# Side-chain changes in a minibinder against an MqsR family toxin

The target is a type II toxin-antitoxin system MqsR family toxin from Clostridiaceae.

Target sequence: MITGSWIEDPESVEAFLVEMKNRIQDSYENVKIIKRMRSEDKTFNFQVQYGLTHEIICKELLKLDISNYCYTDNDYDSKRGGVVWIFGQTLIYPGIYSYPEVYIKLKLNSKVICLSFHEKEYPLEYPYN

Starting binder sequence: YVDLSELSPEEQEEYRQYFRQYLKNNYGRATDEQVELFMQFYQEHGEEDQRELRERGLDDEDVLLYQILEDIDAQ

Computed backbone of the complex, before any changes:
Amino acid sequence: MITGSWIEDPESVEAFLVEMKNRIQDSYENVKIIKRMRSEDKTFNFQVQYGLTHEIICKELLKLDISNYCYTDNDYDSKRGGVVWIFGQTLIYPGIYSYPEVYIKLKLNSKVICLSFHEKEYPLEYPYN
Amino acid sequence: YVDLSELSPEEQEEYRQYFRQYLKNNYGRATDEQVELFMQFYQEHGEEDQRELRERGLDDEDVLLYQILEDIDAQ
Repeated sequence: MITGSWIEDPESVEAFLVEMKNRIQDSYENVKIIKRMRSEDKTFNFQVQYGLTHEIICKELLKLDISNYCYTDNDYDSKRGGVVWIFGQTLIYPGIYSYPEVYIKLKLNSKVICLSFHEKEYPLEYPYN
Repeated sequence: YVDLSELSPEEQEEYRQYFRQYLKNNYGRATDEQVELFMQFYQEHGEEDQRELRERGLDDEDVLLYQILEDIDAQ
């Protein structure tokens, strides 16, 4: 079977962003940041490195727009299927002056599932920027 | 997957603290109720989920825990 990431049309990306932001605006508790217990947790390490609380991550997700969109992929780890949405964002926050470019991987169900929020490890491409 | 019902009480408590830490990392807090619910879903679904993951070549506990969280979120 052919697998790989793809680019969704702008209307689909905007629809995802609206639904994501609605959930976050209802409550920051609707954001779940997936953690790893056995392998390296890049998101946790990134949070420790920059002092990123759950609240700060929620606020950063609320800043995303279509210009931050990178690509969509299948959620290969899920038993329920679905897709993941990859965004990139330069972290601009008081007290942080390195301006890291953050790799953000998101999934939407009843909650906002943040599968990754850490510094990019490879160049990101922005089809709508 | 480990069948928690076959473990000593001390071993069960070690897994409870392991799952509590996992949930705390995901939610910022982990109430006793959340930990018990996670353990319940782990017991109910964990063996089958691990079996299916192994059939796909994905023998990774982090993926198993993610699938348990998906089951809870689907309620």

All structures and binding outcomes described here come from computation, not from measurement.

## N26->H/D49->E/D60->R

The variant N26->H/D49->E/D60->R is a much poorer predicted binder than the starting design. Originally, binder N26 hydrogen-bonds to the backbone of target K35, D49 pairs with target K79, and D60 grazes target R36. The variant cannot be placed reliably, so no single change can be blamed, and the starting design remains the current lead.

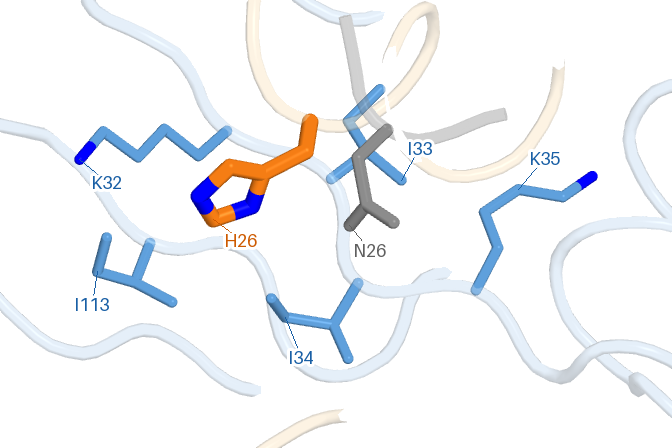
N26->H beside target K32, I34 and K35, with the old side chain gray, the new one orange and target residues blue. These views use one predicted model apiece and draw its polar contacts as dashes; some don't hold up in repeat predictions, and the text doesn't count them.

## Y27->W/E70->R/D73->S

Predicted affinity falls steeply with Y27->W/E70->R/D73->S. In the current lead, Y27 rests against target K32, D73 makes only glancing contacts, and E70 forms a salt bridge with target K107. Arginine might repel that lysine, but the variant yields no trustworthy complex to confirm this.

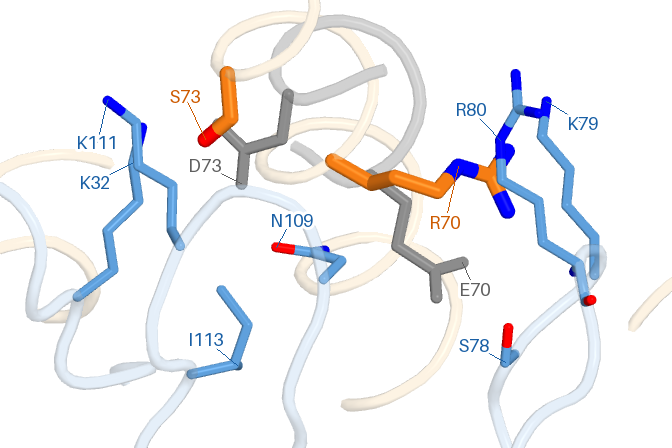
E70->R and D73->S laid onto the earlier pose, near target K32, S78, K79 and R80.

## Y18->G/L65->V/Y66->K

Together, Y18->G/L65->V/Y66->K are predicted to be strongly deleterious. Binder Y18 contacts target M37 and R38, while L65 only brushes M37. Binder Y66 nestles among target I34, D77, S78 and L115 and hydrogen-bonds to D75. Losing both rings plausibly removes much of the fit, although the new arrangement is uncertain.

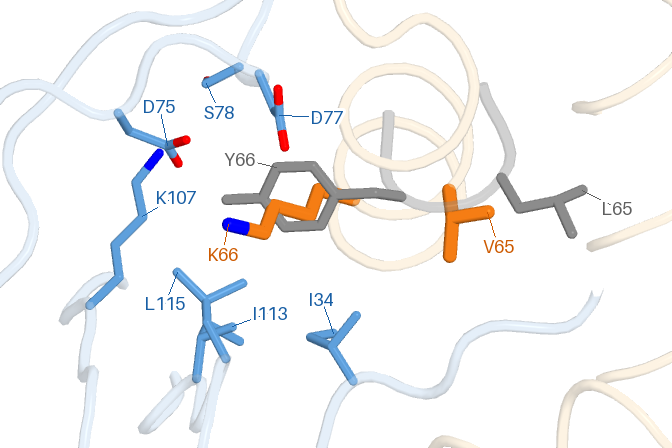
Y66->K and L65->V laid onto the earlier pose, near target I34, D75, D77 and L115.

## N26->V

N26->V is predicted to improve binding and gives the new current lead. The asparagine's hydrogen bond to target K35 gives way to a backbone-to-backbone bond with target I33, and valine lies against target K32 and K35. Binder R29 also gains a salt bridge with target E29. A branched, nonpolar side chain may suit the hydrocarbon stems of the two lysines.

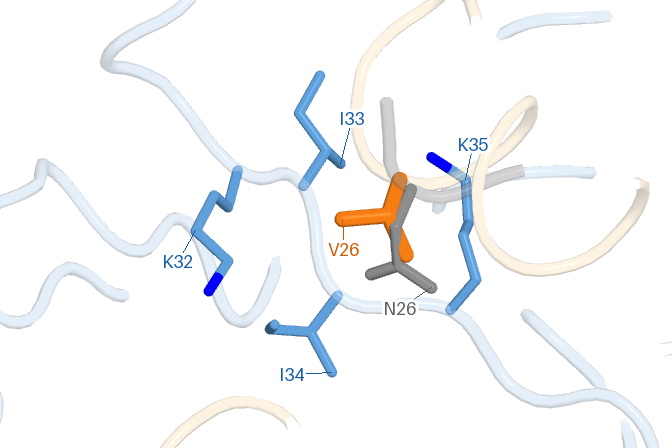
N26->V alongside target K32, I33, I34 and K35.

## Q21->N/D49->I/A74->E

With Q21->N/D49->I/A74->E, predicted affinity rises sharply, and all three changes are carried forward. Whereas binder A74 scarcely reaches target R80, E74 lies against R80 and N109 and hydrogen-bonds to S110. Binder I49 still touches target K79 but gives up the salt bridge, and N21 has no persistent partner. The glutamate's new bonds are a plausible source of the gain, though its contribution is not isolated.

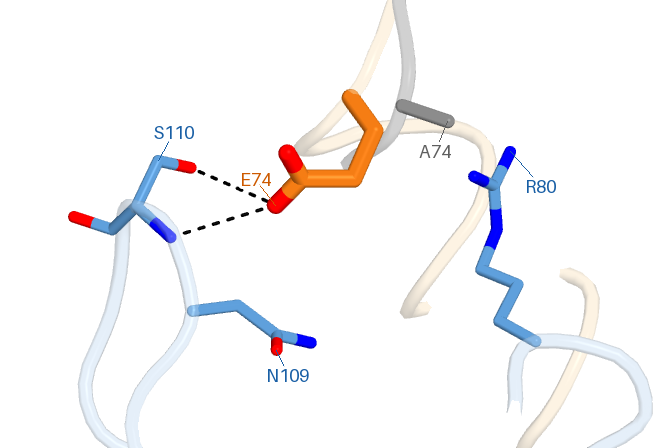
A74->E with target R80, N109 and S110.

## D71->Y

D71->Y is computed to be highly unfavorable. Aspartate forms salt bridges with target K79 and R80, whereas tyrosine merely leans on K79. A new bridge from binder E52 to target K79 apparently does not compensate, suggesting that this basic pair needs a negative charge at binder position 71.

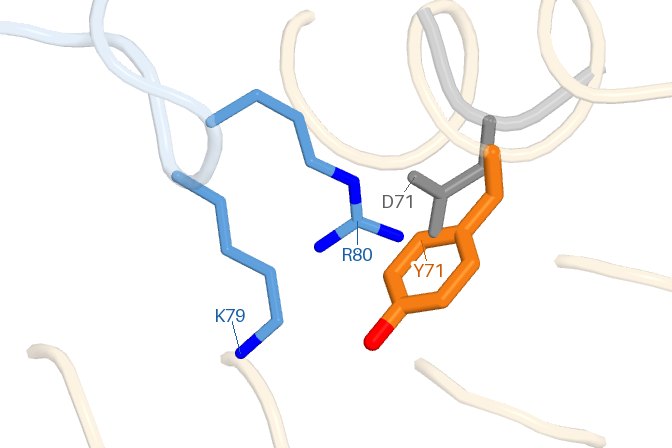
D71->Y next to target K79 and R80.

## R56->F

R56->F is predicted to impair binding severely. In the current lead, arginine hydrogen-bonds to the backbone of target S78. A phenyl ring cannot donate that bond, which may explain why the variant finds no convincing placement.

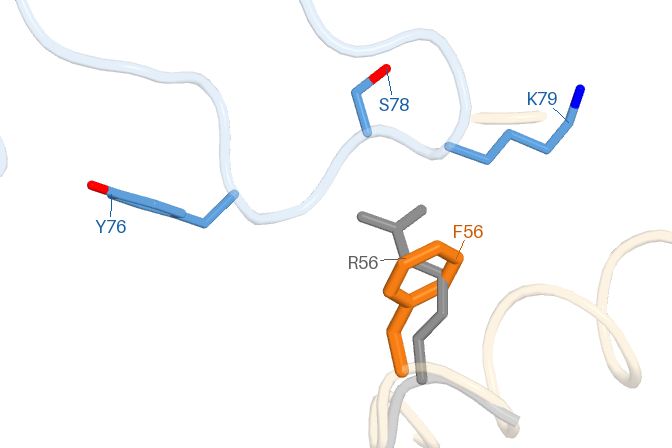
R56->F laid onto the earlier pose, near target Y76, S78 and K79.

## N25->W/V26->D/Y66->Q

The combination N25->W/V26->D/Y66->Q makes a far poorer predicted binder. It replaces N25, which touches target K35 and F44, along with the recently introduced valine and the tyrosine bonded to target D75. No dependable complex emerges. The result is consistent with an important role for binder Y66, but the loop changes could also be responsible.

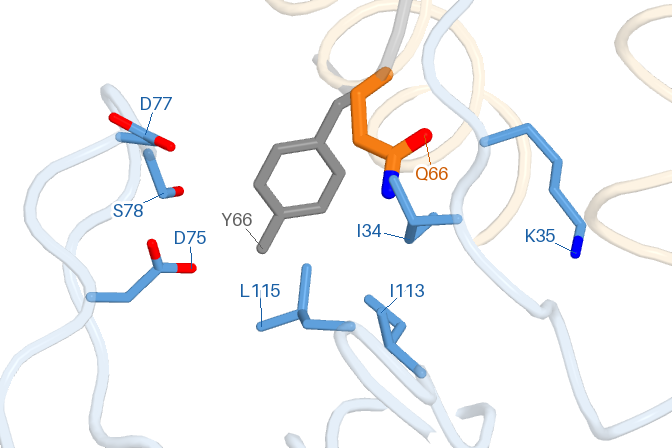
Y66->Q laid onto the earlier pose, among target I34, D75, D77, I113 and L115.

## D62->N/V63->P/D71->E

A large fall in predicted affinity follows D62->N/V63->P/D71->E. Binder D62 hydrogen-bonds to target S39 and the backbone of M37 and R38, while V63 touches target D77. Asparagine probably accepts those bonds less well, proline may distort the helix, and E71 keeps its charge but alters its reach. Without a reliable structure, these explanations remain open.

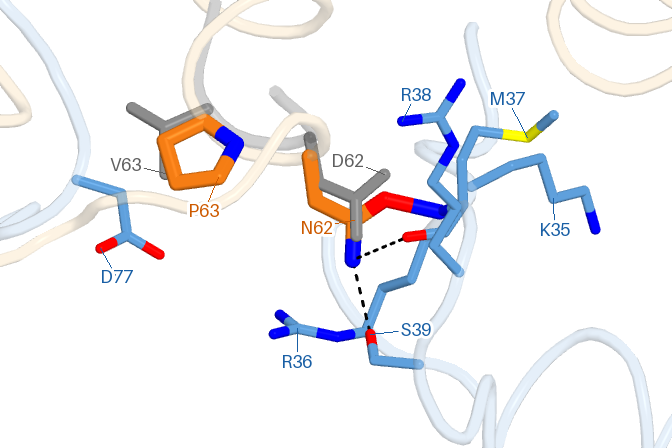
D62->N and V63->P near target R36, M37, R38, S39 and D77.

## V26->Y/Y27->Q/E61->D

V26->Y/Y27->Q/E61->D is predicted to be markedly deleterious. Binder Y26 keeps the backbone bond to target I33, and D61 keeps the salt bridge with target R38. Binder Q27, however, lacks the former hydrogen bonds to target K32 and H54. With so much preserved, the contacts only partly explain the size of the loss.

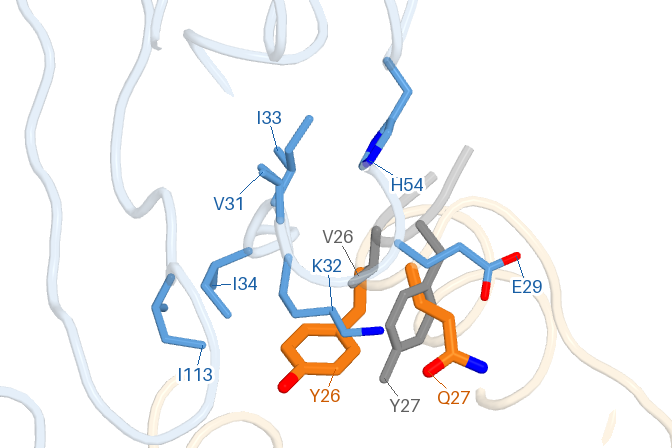
V26->Y and Y27->Q with target K32, I33, I34 and H54.

## E70->S

On its own, E70->S greatly lowers predicted affinity. In the current lead, glutamate pairs with target K107 and hydrogen-bonds to target S78 and N109, which seems to outweigh the nearby negative charge of target D75. Serine is uncharged and probably too short to span the site, and the variant's binding mode is unresolved.

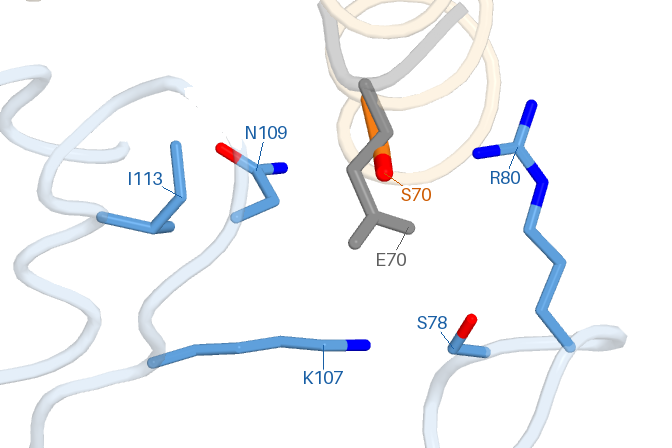
E70->S amid target S78, R80, K107, N109 and I113.

## V26->A

Trimming the side chain with V26->A is computed to be very unfavorable. Alanine retains the backbone bond to target I33 but loses valine's contacts with target K32 and K35. This suggests that the backbone bond is insufficient without side-chain packing.

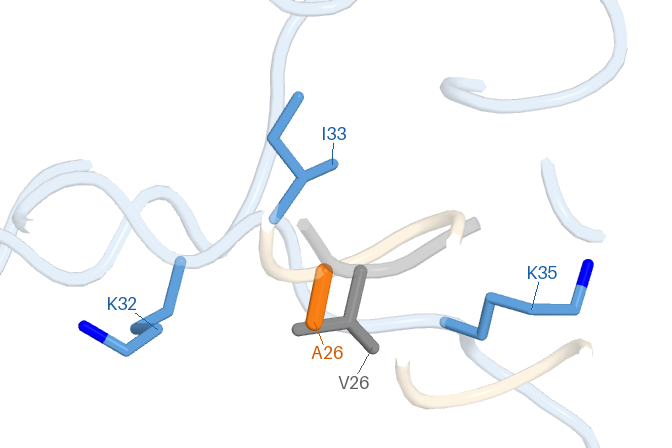
V26->A beside target K32, I33 and K35.

## V26->F/Y27->D/Q67->N

The variant V26->F/Y27->D/Q67->N is a better predicted binder and becomes the current lead. Its loop changes partners: F26 leaves the target's lysines for F44, Q47, V48 and L52, a largely nonpolar patch that should suit a phenyl ring. Binder D27 meets target T53 and hydrogen-bonds to the H54 backbone. Binder N67 keeps a bond to the backbone of target K79 and adds one to that of D77. The credit cannot be divided among the three changes.

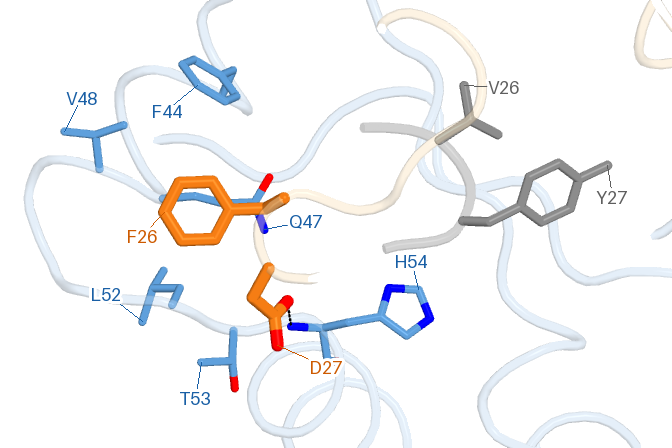
V26->F and Y27->D, with the old binder laid onto the new pose, near target F44, Q47, V48, L52, T53 and H54.

## F26->Q/D62->S/E70->R

F26->Q/D62->S/E70->R is predicted to impair binding drastically. It removes the ring beside target F44, the carboxylate that holds target M37 to S39, and the acidic partner of target K107. Any of these losses could matter, and the modelled complex is too uncertain to distinguish them.

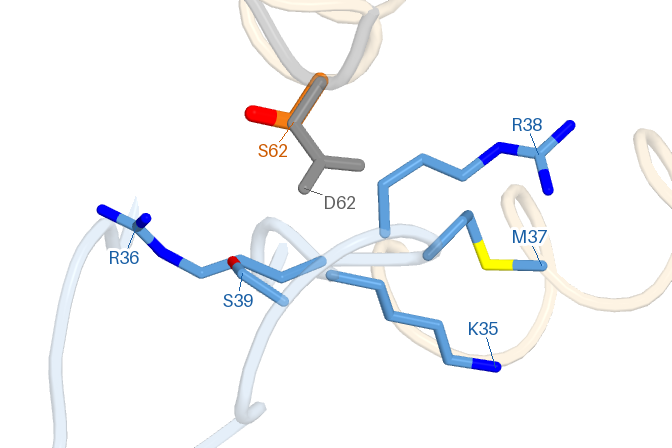
D62->S laid onto the earlier pose, beside target K35 through S39.

## Y18->G/D71->S/E74->R

Predicted affinity falls with Y18->G/D71->S/E74->R. Binder G18 loses the hydrogen bond to target R38, S71 loses the salt bridges to target K79 and R80, and R74 only skims target R80 and S110. Removing acids from beside a basic surface is a likely cost. The contacts do not explain why the penalty is milder than for D71->Y alone.

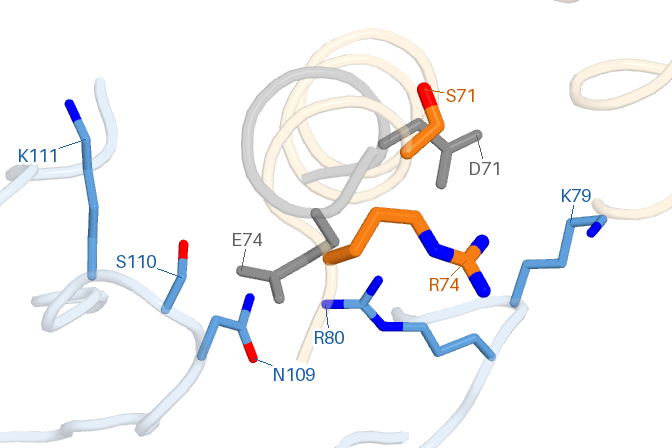
E74->R and D71->S near target K79, R80, N109 and S110.

## F26->K/E52->T/E70->L

The changes F26->K/E52->T/E70->L are computed to be unfavorable. Binder K26 makes no lasting contact, neighboring D27 loses its hold on target T53 and H54, and binder T52 hardly reaches target K79. Binder L70 gives up the glutamate's polar bonds but still touches target K107. That contact, with new hydrogen bonds from binder D73 to target N109 and S110, may be why the loss is smaller than for E70->S.

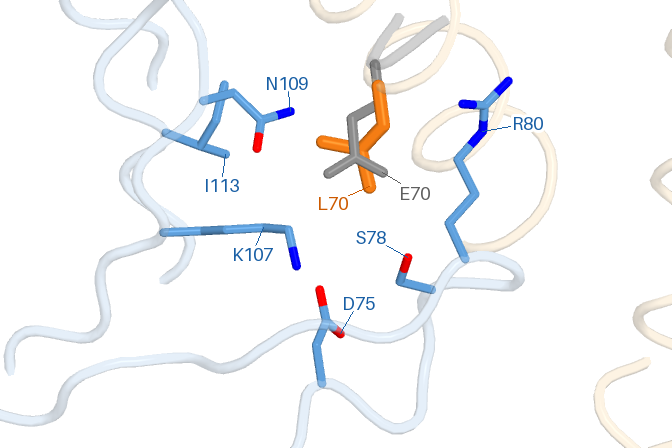
E70->L among target D75, S78, R80, K107 and N109.

## The resulting design

The best design is the V26->F/Y27->D/Q67->N variant, a far better predicted binder than the starting sequence. Relative to that sequence, it carries Q21->N/N26->F/Y27->D/D49->I/Q67->N/A74->E.

Final binder sequence: YVDLSELSPEEQEEYRQYFRNYLKNFDGRATDEQVELFMQFYQEHGEEIQRELRERGLDDEDVLLYNILEDIDEQ

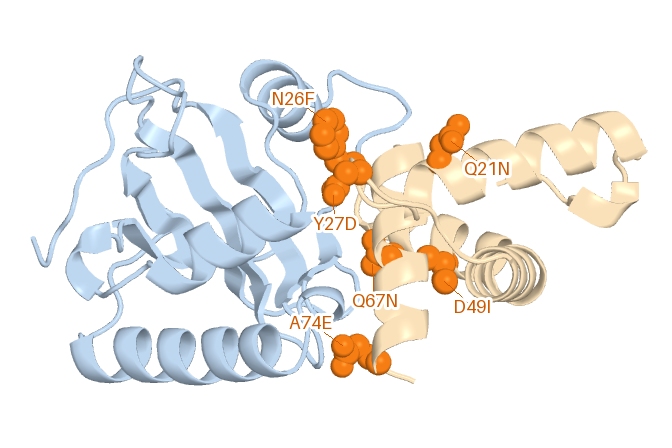
The whole final complex, with the target pale blue, the binder pale orange and side chains that differ from the start as orange spheres.

## What the target wants from a binder

The predictions favor an acidic third helix on the binder, with E70 facing target K107 and D71 facing target K79 and R80, together with a hydrogen-bond donor, R56, reaching the backbone around target S78. Single changes support each of these. Combined changes also point, less directly, to binder D62 against the target's M37 to S39 loop, aromatic Y66 by target I34 and D75, and E74 by target S110.

In the binder's loop, the predictions favor nonpolar bulk at position 26: valine against target K32 and K35 or, better in the company of D27 and N67, phenylalanine against the patch around target F44. A ring is no guarantee, since the variant containing Y26 does not engage that patch.

The models argue against shrinking position 26 or making it polar, neutralizing or reversing the acids at 62, 70, 71 and 74, replacing R56 or the tyrosines at 18 and 66, and putting proline in the third helix.